# Nanobody mutations against a Lactobacillus RelE/ParE family toxin

The target is a type II toxin-antitoxin system RelE/ParE family toxin from Lactobacillus.

Target sequence: MQKYIIKVTPNVTIALKEIYQSILKVSQSHQTAQNYIKDLEQTMQALNYFPERYRKTPSGKYRRVNFKKYAIFYFIENDTVHIIDVILASSSTVFKY

Starting nanobody (both chains are numbered sequentially, without antibody numbering): QVQLVESGGGLVQAGDSLTLSCAASGRTFSDDGMGWFRQHPGKEREFVASINWIGSSTYYADSVKGRFTISRDDVKNMVYLQMNSLKPEDTAVYYCAANIGGFPYRPEENYDYWGQGTQVTVSS

Backbone model:
């Protein structure tokens, strides 16, 4: 089975830590926040298999997969999936992709 | 000065269990992703296991799934690799590594700090 290498930008690692804190604040539960991050990271890591299954963005330069209220933007280059942003799907920033 | 020091390696028989420890000093690794890698004689170092900064996600090489478990204890600034049902093909030098960003990477080039390694030898 062909698998891709997953790489993330520093922006994404910062976003993951901010999402953890946001979920912790709302839920008041470390376990809830940990499970949320676990599922989000699993969605990202699952791009190692058939990353082409999600459609390209309007620009044609990126692809998008959603996890709950977040949009995860990435592109494929050689054997690597480059995850470059994780932002709220409701954010106007999604339109730049 | 940042150091990672592996311990717990040794000579065991096939089917035995062994726990590797990785002690970190010079920084607190509670925000780091951690990984274990191994190098067989004459081969490139290969991924074994990784864990994200909070311990909520763990990943394993296919060759060790179901037998090995990575864990962390951020109070003690320690990372562990529990190795069960050891096989002769698990014989290697095992390295602990840290990634400052917290993401549980598979490629070794994404890890910023490395230990010196500990030898595990599994006899048949």
């Amino acid at each position: 089975m062909q698998k891709y290498i997953i790489k993330v930008t520093p922006n994404v690692t910062i976003a993951l830590k901010e999402i953890y804190q946001s979920i912790l604040k709302v839920s008041q539960s470390h376990q809830t926040a940990q499970n949320y991050i676990k599922d989000l990271e699993q969605t990202m890591q699952a791009l190692n298999y058939f990353p082409e299954r999600y459609r390209k963005t309007p620009s044609g330069k990126y692809r998008r997969v959603n996890f709950k209220k977040y949009a995860i933007f990435y592109f494929i280059e050689n054997d690597t999936v480059h995850i470059i942003d994780v932002i709220l799907a409701s954010s106007s920033t999604v339109f730049k992709y | 000065q940042v150091q990672l020091v592996e311990s717990g390696g040794g000579l065991v028989q096939a089917g035995d269990s062994l726990t590797l420890s990785c002690a970190a000093s010079g920084r607190t690794f509670s925000d780091d992703g951690m990984g274990w890698f191994r190098q067989h004689p004459g081969k490139e170092r290969e991924f074994v296991a990784s864990i994200n900064w909070i311990g909520s996600s763990t990943y394993y090489a296919d060759s060790v799934k179901g037998r090995f478990t990575i864990s962390r204890d951020d109070v003690k600034n320690m990372v562990y690799l529990q190795m069960n049902s050891l096989k002769p093909e698990d014989t290697a030098v095992y390295y602990c590594a840290a990634n400052i960003g917290g993401f549980p990477y598979r490629p070794e080039e994404n890890y910023d700090y490395w230990g010196q390694g500990t030898q595990v030898t599994v006899s048949s």

Nothing here was measured: all structures and effects on binding are model predictions.

## Variant 1

What happens when the nanobody's Ile54 changes to Met, Gly101 to Tyr and Gly102 to Tyr?

Prediction: The variant ranks far worse and has no reliable placement. In the baseline, CDR2's Ile54 rests against target Tyr20, Gln34 and Ile37, while both CDR3 glycines lie by target Lys17, Gly101 making a backbone hydrogen bond. Two large rings may crowd this loop, but no mutation is isolated.

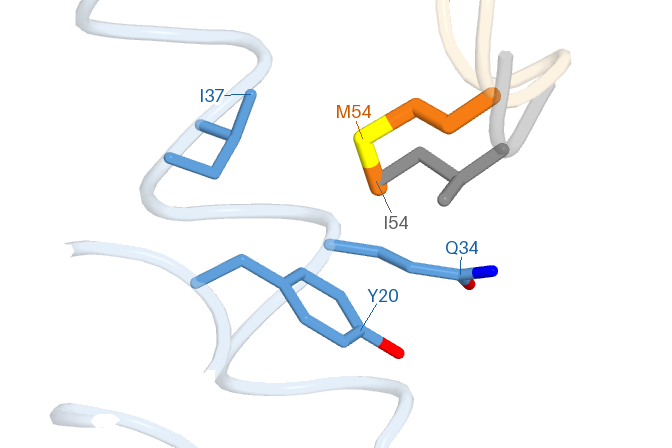
Ile54 to Met near target Tyr20, Gln34 and Ile37, with the old side chain gray, the new one orange and target residues blue. The close-ups each come from a single predicted structure, whose polar contacts are dashed; only those that persist from model to model count as bonds in the text.

## Variant 2

How does the nanobody fare with Asp31 to Tyr and Tyr59 to His?

Prediction: Affinity is expected to fall sharply, and the docking becomes uncertain. Baseline Asp31, in CDR1, hydrogen-bonds through its backbone to target Lys17, and Tyr59, in CDR2, touches target Gln45. Losing a negative charge near lysine or shrinking the ring at 59 could be responsible.

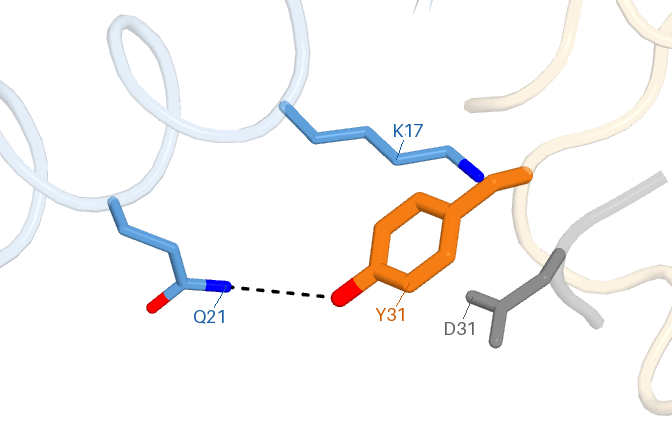
Asp31 to Tyr beside target Lys17 and Gln21.

## Variant 3

What follows from Asp31 to Glu together with Ser57 to Thr?

Prediction: The modelled interaction gets stronger. Glu31 keeps the backbone hydrogen bond to target Lys17 and adds a salt bridge. In CDR2, Thr57 retains serine's hydrogen bond to target Glu41 and, larger by a methyl group, also packs against it. Either could help, and both enter the baseline.

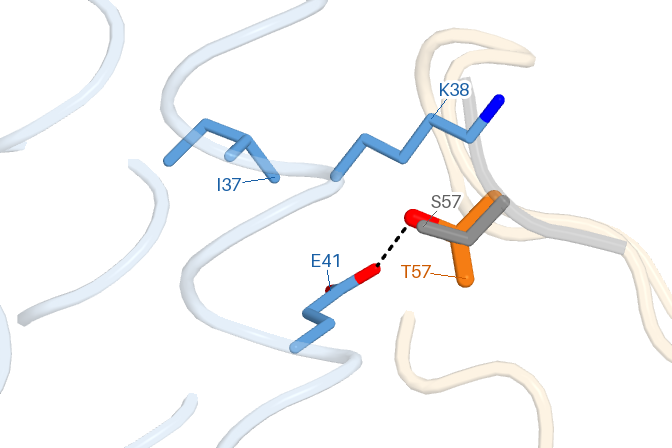
Ser57 to Thr near target Ile37, Lys38 and Glu41.

## Variant 4

What is the effect of Ile54 to Ser, Ile100 to Glu and Gly101 to Ala?

Prediction: These are expected to hurt greatly, leaving no dependable complex. Serine removes hydrophobic bulk that covers target Tyr20 and Ile37 in the baseline. Ile100 only grazes target Lys17, while alanine may constrain the Gly101 backbone that bonds to it. Their effects cannot be separated.

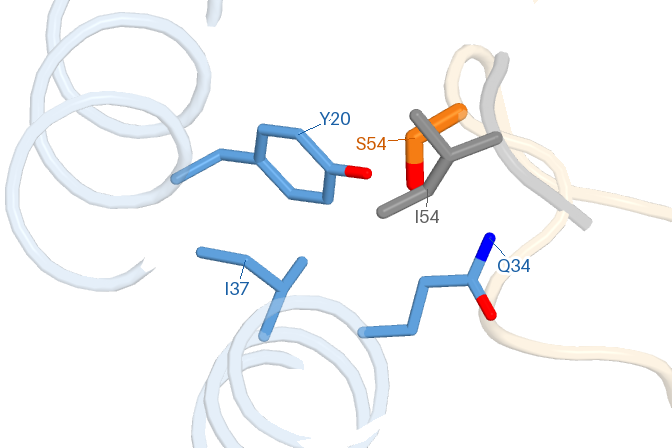
Ile54 to Ser near target Tyr20, Gln34 and Ile37.

## Variant 5

How do Ile54 to Met, Phe103 to Leu and Tyr105 to Val affect the design?

Prediction: They are expected to enhance affinity, and all three join the baseline. Met54 keeps target Tyr20 and Ile37 but leaves Gln34. In CDR3, Leu103 retains phenylalanine's contacts with target Ile6 and Val8 and also reaches Glu41 and Met44. Val105 touches target Gln45, giving up tyrosine's packing against Lys7 and Val8 and its hydrogen bond to the Val8 backbone.

The nanobody also shifts. Its Trp53 trades target Tyr20 and Ile37 for a hydrogen bond to Glu41, Thr57 meets target Lys38, and Glu31 swaps its backbone bond to Lys17 for packing. Smaller CDR3 side chains may permit this reseating, though credit belongs to the group.

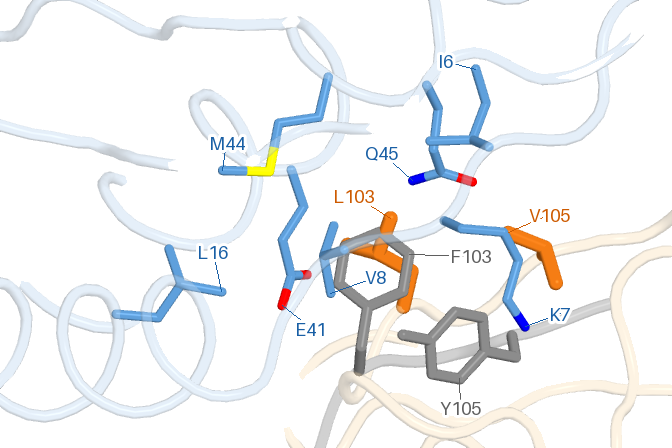
Phe103 to Leu and Tyr105 to Val near target Ile6, Lys7, Val8, Glu41, Met44 and Gln45.

## Variant 6

What does Leu103 to Phe do on its own?

Prediction: The modelled interaction gets much weaker, with no trustworthy binding position. Baseline Leu103 sits between the target's strand (Ile6, Val8) and helix (Glu41, Met44). Phenylalanine is accommodated in the starting design, so the shifted arrangement may be what makes its rigid ring a poor fit.

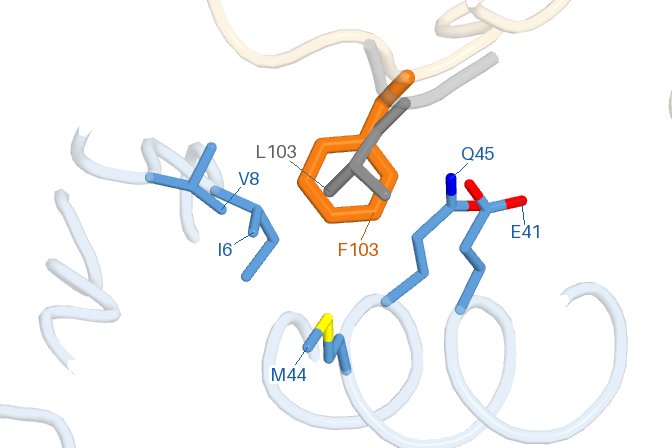
Leu103 to Phe among target Ile6, Val8, Glu41, Met44 and Gln45.

## Variant 7

What comes of Thr57 to Leu, Gly101 to Ser and Asn110 to Leu?

Prediction: Predicted affinity is much lower, and the placement is unreliable. In the baseline, Thr57 contacts target Lys38, Gly101 brushes target Val8 and Thr13, and CDR3's Asn110 hydrogen-bonds to the target's Ile6 backbone and, through its own backbone, to Lys7. Leucine lacks asparagine's polar amide, one plausible cause among three.

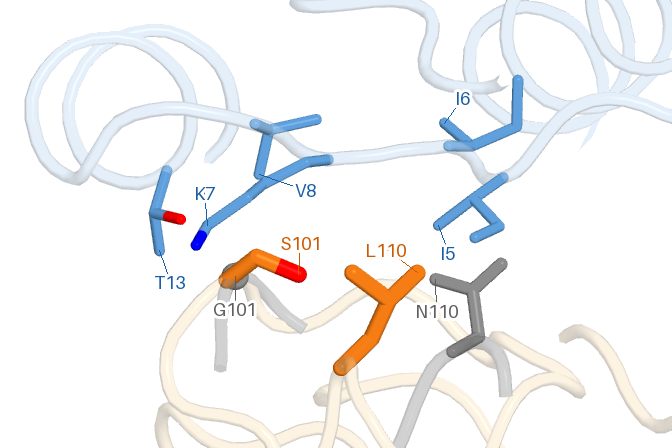
Asn110 to Leu and Gly101 to Ser near target Ile5, Ile6, Lys7, Val8 and Thr13.

## Variant 8

Where do Glu31 to Asp and Val105 to Tyr leave the design?

Prediction: It ranks worse. Asp31 keeps the target Thr13 contact and Lys17 salt bridge but stops packing against Lys17. Tyr105 leaves target Gln45 to lie against Ile6 and hydrogen-bond to its backbone. Meanwhile, nanobody Asn99 loses its hydrogen bond to target Lys7, and Leu103 loses target Val8. The ring may gain its contacts by disturbing the rest of CDR3.

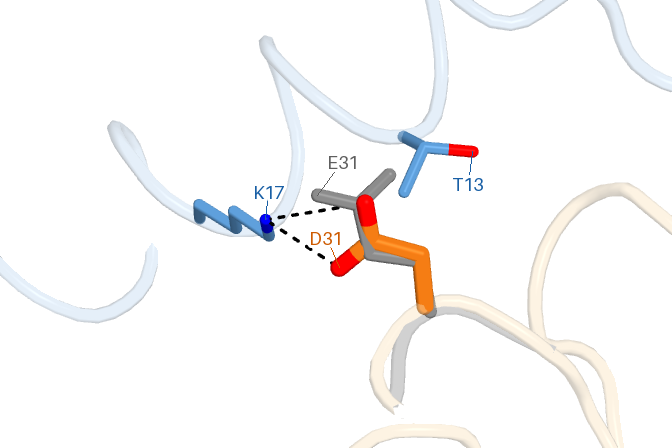
Glu31 to Asp beside target Thr13 and Lys17.

## Variant 9

What results from Asn99 to Leu, Gly101 to Ala and Leu103 to Val?

Prediction: This CDR3 combination is expected to reduce affinity greatly and yields no credible complex. Leucine cannot replace Asn99's side-chain hydrogen bonding to target Lys7, alanine adds bulk near target Val8 and Thr13, and valine may be too short to reach from target Ile6 to Met44. Any could contribute.

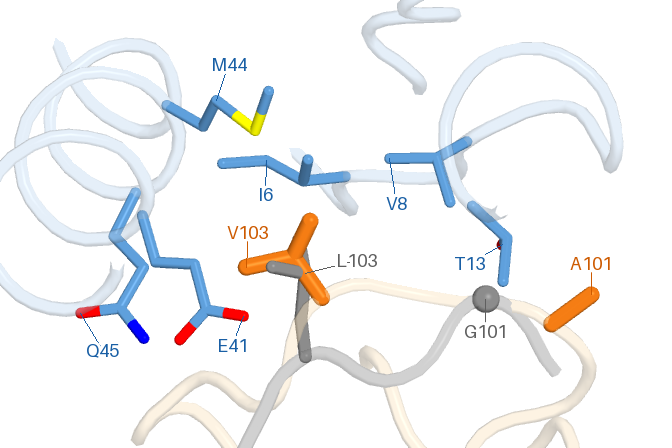
Leu103 to Val and Gly101 to Ala near target Ile6, Val8, Thr13, Glu41 and Met44.

## Variant 10

What does Glu31 to Asp do on its own?

Prediction: Predicted affinity is higher, and Asp31 enters the baseline. It keeps the target Thr13 contact and Lys17 salt bridge while losing packing against Lys17, so the contacts do not explain the gain. The result does point to Tyr105 as the liability in variant 8.

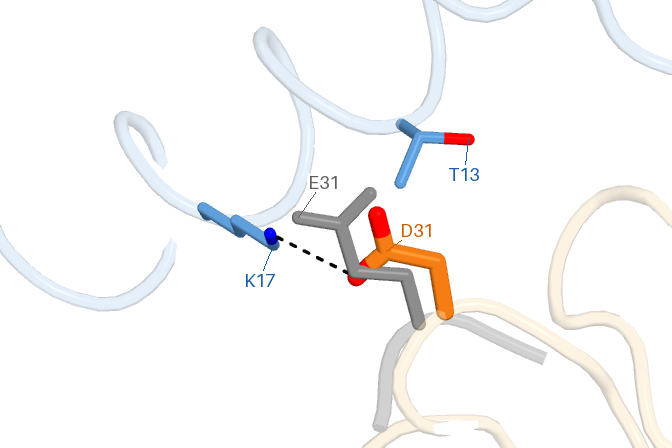
Glu31 to Asp next to target Thr13 and Lys17.

## Variant 11

How does the design respond to Asn52 to Tyr?

Prediction: It ranks far worse and cannot be placed with confidence. Baseline Asn52, in CDR2, both nestles against target Glu41 and hydrogen-bonds to it. Tyrosine can donate a hydrogen bond too, but its bulk and longer reach probably spoil this close fit.

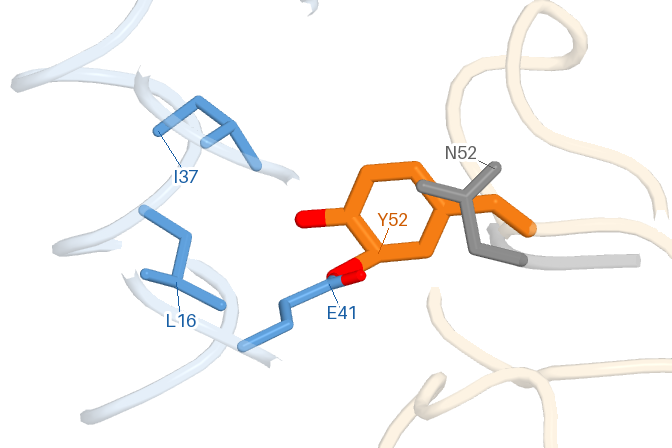
Asn52 to Tyr near target Leu16, Ile37 and Glu41.

## Variant 12

What happens with Asp31 to Tyr and Gly101 to Glu?

Prediction: The pair is expected to hurt badly, and the docking is doubtful. Tyr31 cannot form aspartate's salt bridge with target Lys17, and Glu101 brings charge and bulk where glycine just skims target Val8 and Thr13. Both mutations echo earlier setbacks, but neither is tested alone.

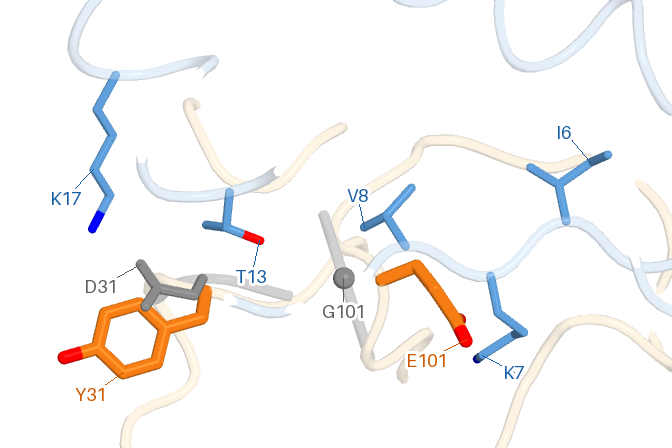
Asp31 to Tyr and Gly101 to Glu, overlaid on the baseline pose, near target Val8, Thr13 and Lys17.

## Variant 13

What is the effect of Met54 to Ser, Thr57 to Ser and Val105 to Tyr?

Prediction: The modelled interaction weakens greatly, with no convincing placement. The serines trim side chains that touch target Tyr20 and Ile37 (Met54) and Lys38 (Thr57). Val105 hardly reaches target Gln45, yet variant 8 suggests tyrosine there is disruptive. Lost packing and a disturbed CDR3 may combine.

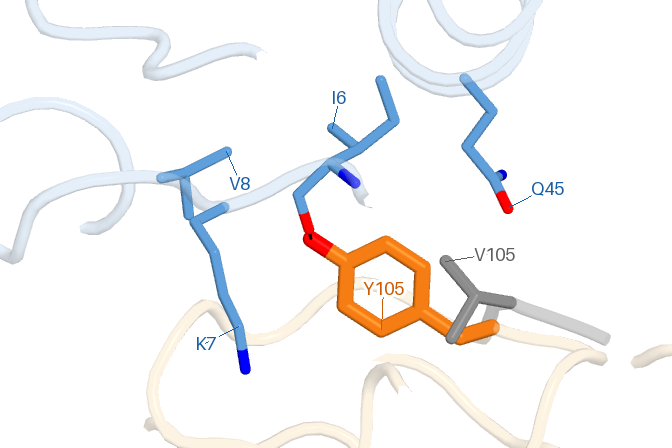
Val105 to Tyr near target Ile6, Lys7, Val8 and Gln45.

## Variant 14

How do Tyr59 to Gln and Asn110 to Tyr fare?

Prediction: They rank far worse, and the complex is poorly defined. Baseline Tyr59 now hydrogen-bonds to target Gln42, which the shorter glutamine may not reach. Asn110 lies against target Ile5 and bonds to Ile6 and Lys7, a close approach that a ring could obstruct. Either may be at fault.

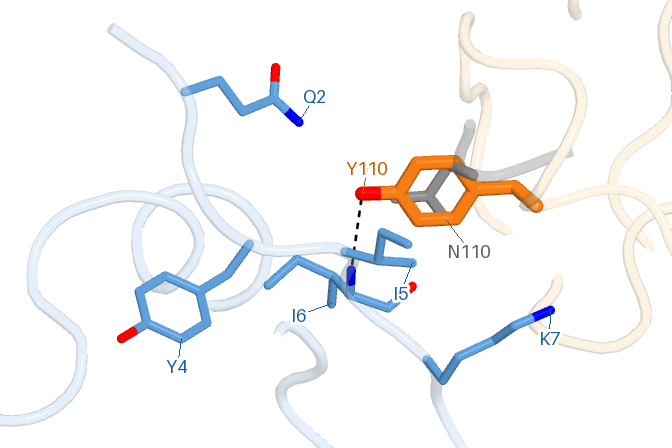
Asn110 to Tyr near target Tyr4, Ile5, Ile6 and Lys7.

## Variant 15

What follows from Ser56 to Gln, Thr57 to Asp and Leu103 to Tyr?

Prediction: Predicted affinity drops steeply, with no reliable docking. In the baseline, CDR2's Ser56 and Thr57 touch target Gln34 and Lys38. Aspartate could pair with that lysine but also repel nearby Glu41. Tyr103 puts a ring into leucine's site between target Val8 and Met44, which may be enough given variant 6, though it is not isolated.

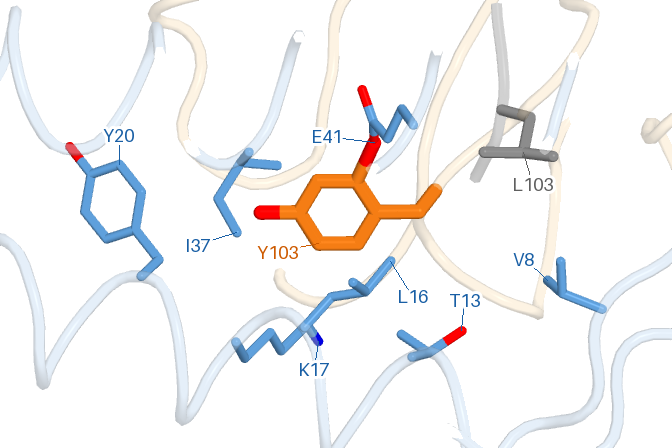
Leu103 to Tyr near target Val8, Leu16, Ile37 and Glu41.

## Variant 16

What does Leu103 to Phe do now that the baseline carries Asp31?

Prediction: It is again expected to reduce affinity sharply, leaving the placement uncertain. Leucine's fit against target Ile6, Val8, Glu41 and Met44 appears to matter whichever acidic residue occupies position 31.

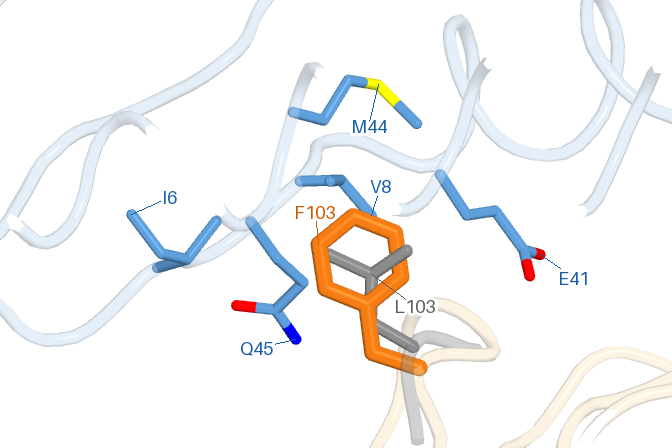
Leu103 to Phe beside target Ile6, Val8, Glu41, Met44 and Gln45.

## What this target wants from a binder

Variant 10 is the best overall, ranking far better than the start, with a confidently predicted interface. Its net mutations are Ile54 to Met, Ser57 to Thr, Phe103 to Leu and Tyr105 to Val.

Final nanobody: QVQLVESGGGLVQAGDSLTLSCAASGRTFSDDGMGWFRQHPGKEREFVASINWMGSTTYYADSVKGRFTISRDDVKNMVYLQMNSLKPEDTAVYYCAANIGGLPVRPEENYDYWGQGTQVTVSS

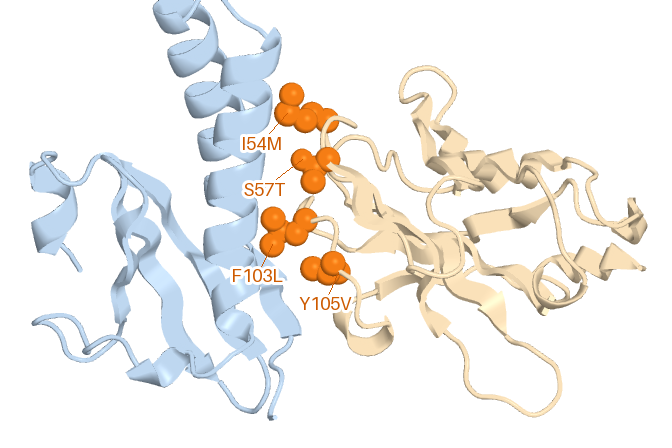
The final complex, with the target pale blue, the nanobody pale orange and side chains that differ from the start as orange spheres.

In CDR3, the predictions favor leucine at 103, bridging the target's strand and helix, and valine over tyrosine at 105. Polar residues line the strand: Asn99 and Asp112 engage target Lys7, Asn110 bonds to Ile6 and Lys7, and Glu109 touches Ile5.

Along the helices, they favor a short acidic residue at 31 for target Lys17 and a compact amide at 52 for Glu41. The nanobody's Trp53 covers target Leu16 and Lys17 and also bonds to Glu41, while hydrophobic Met54 covers Tyr20 and Ile37. Small Ser56 and Thr57 meet target Gln34 and Lys38, and Tyr59 bonds to Gln42.

In this arrangement, the predictions argue most directly against phenylalanine at 103 and tyrosine at 52 or 105. Replacing Gly101 or Asn110, or placing serine at 54 or tyrosine at 31, also looks risky, although those mutations appear only in combinations.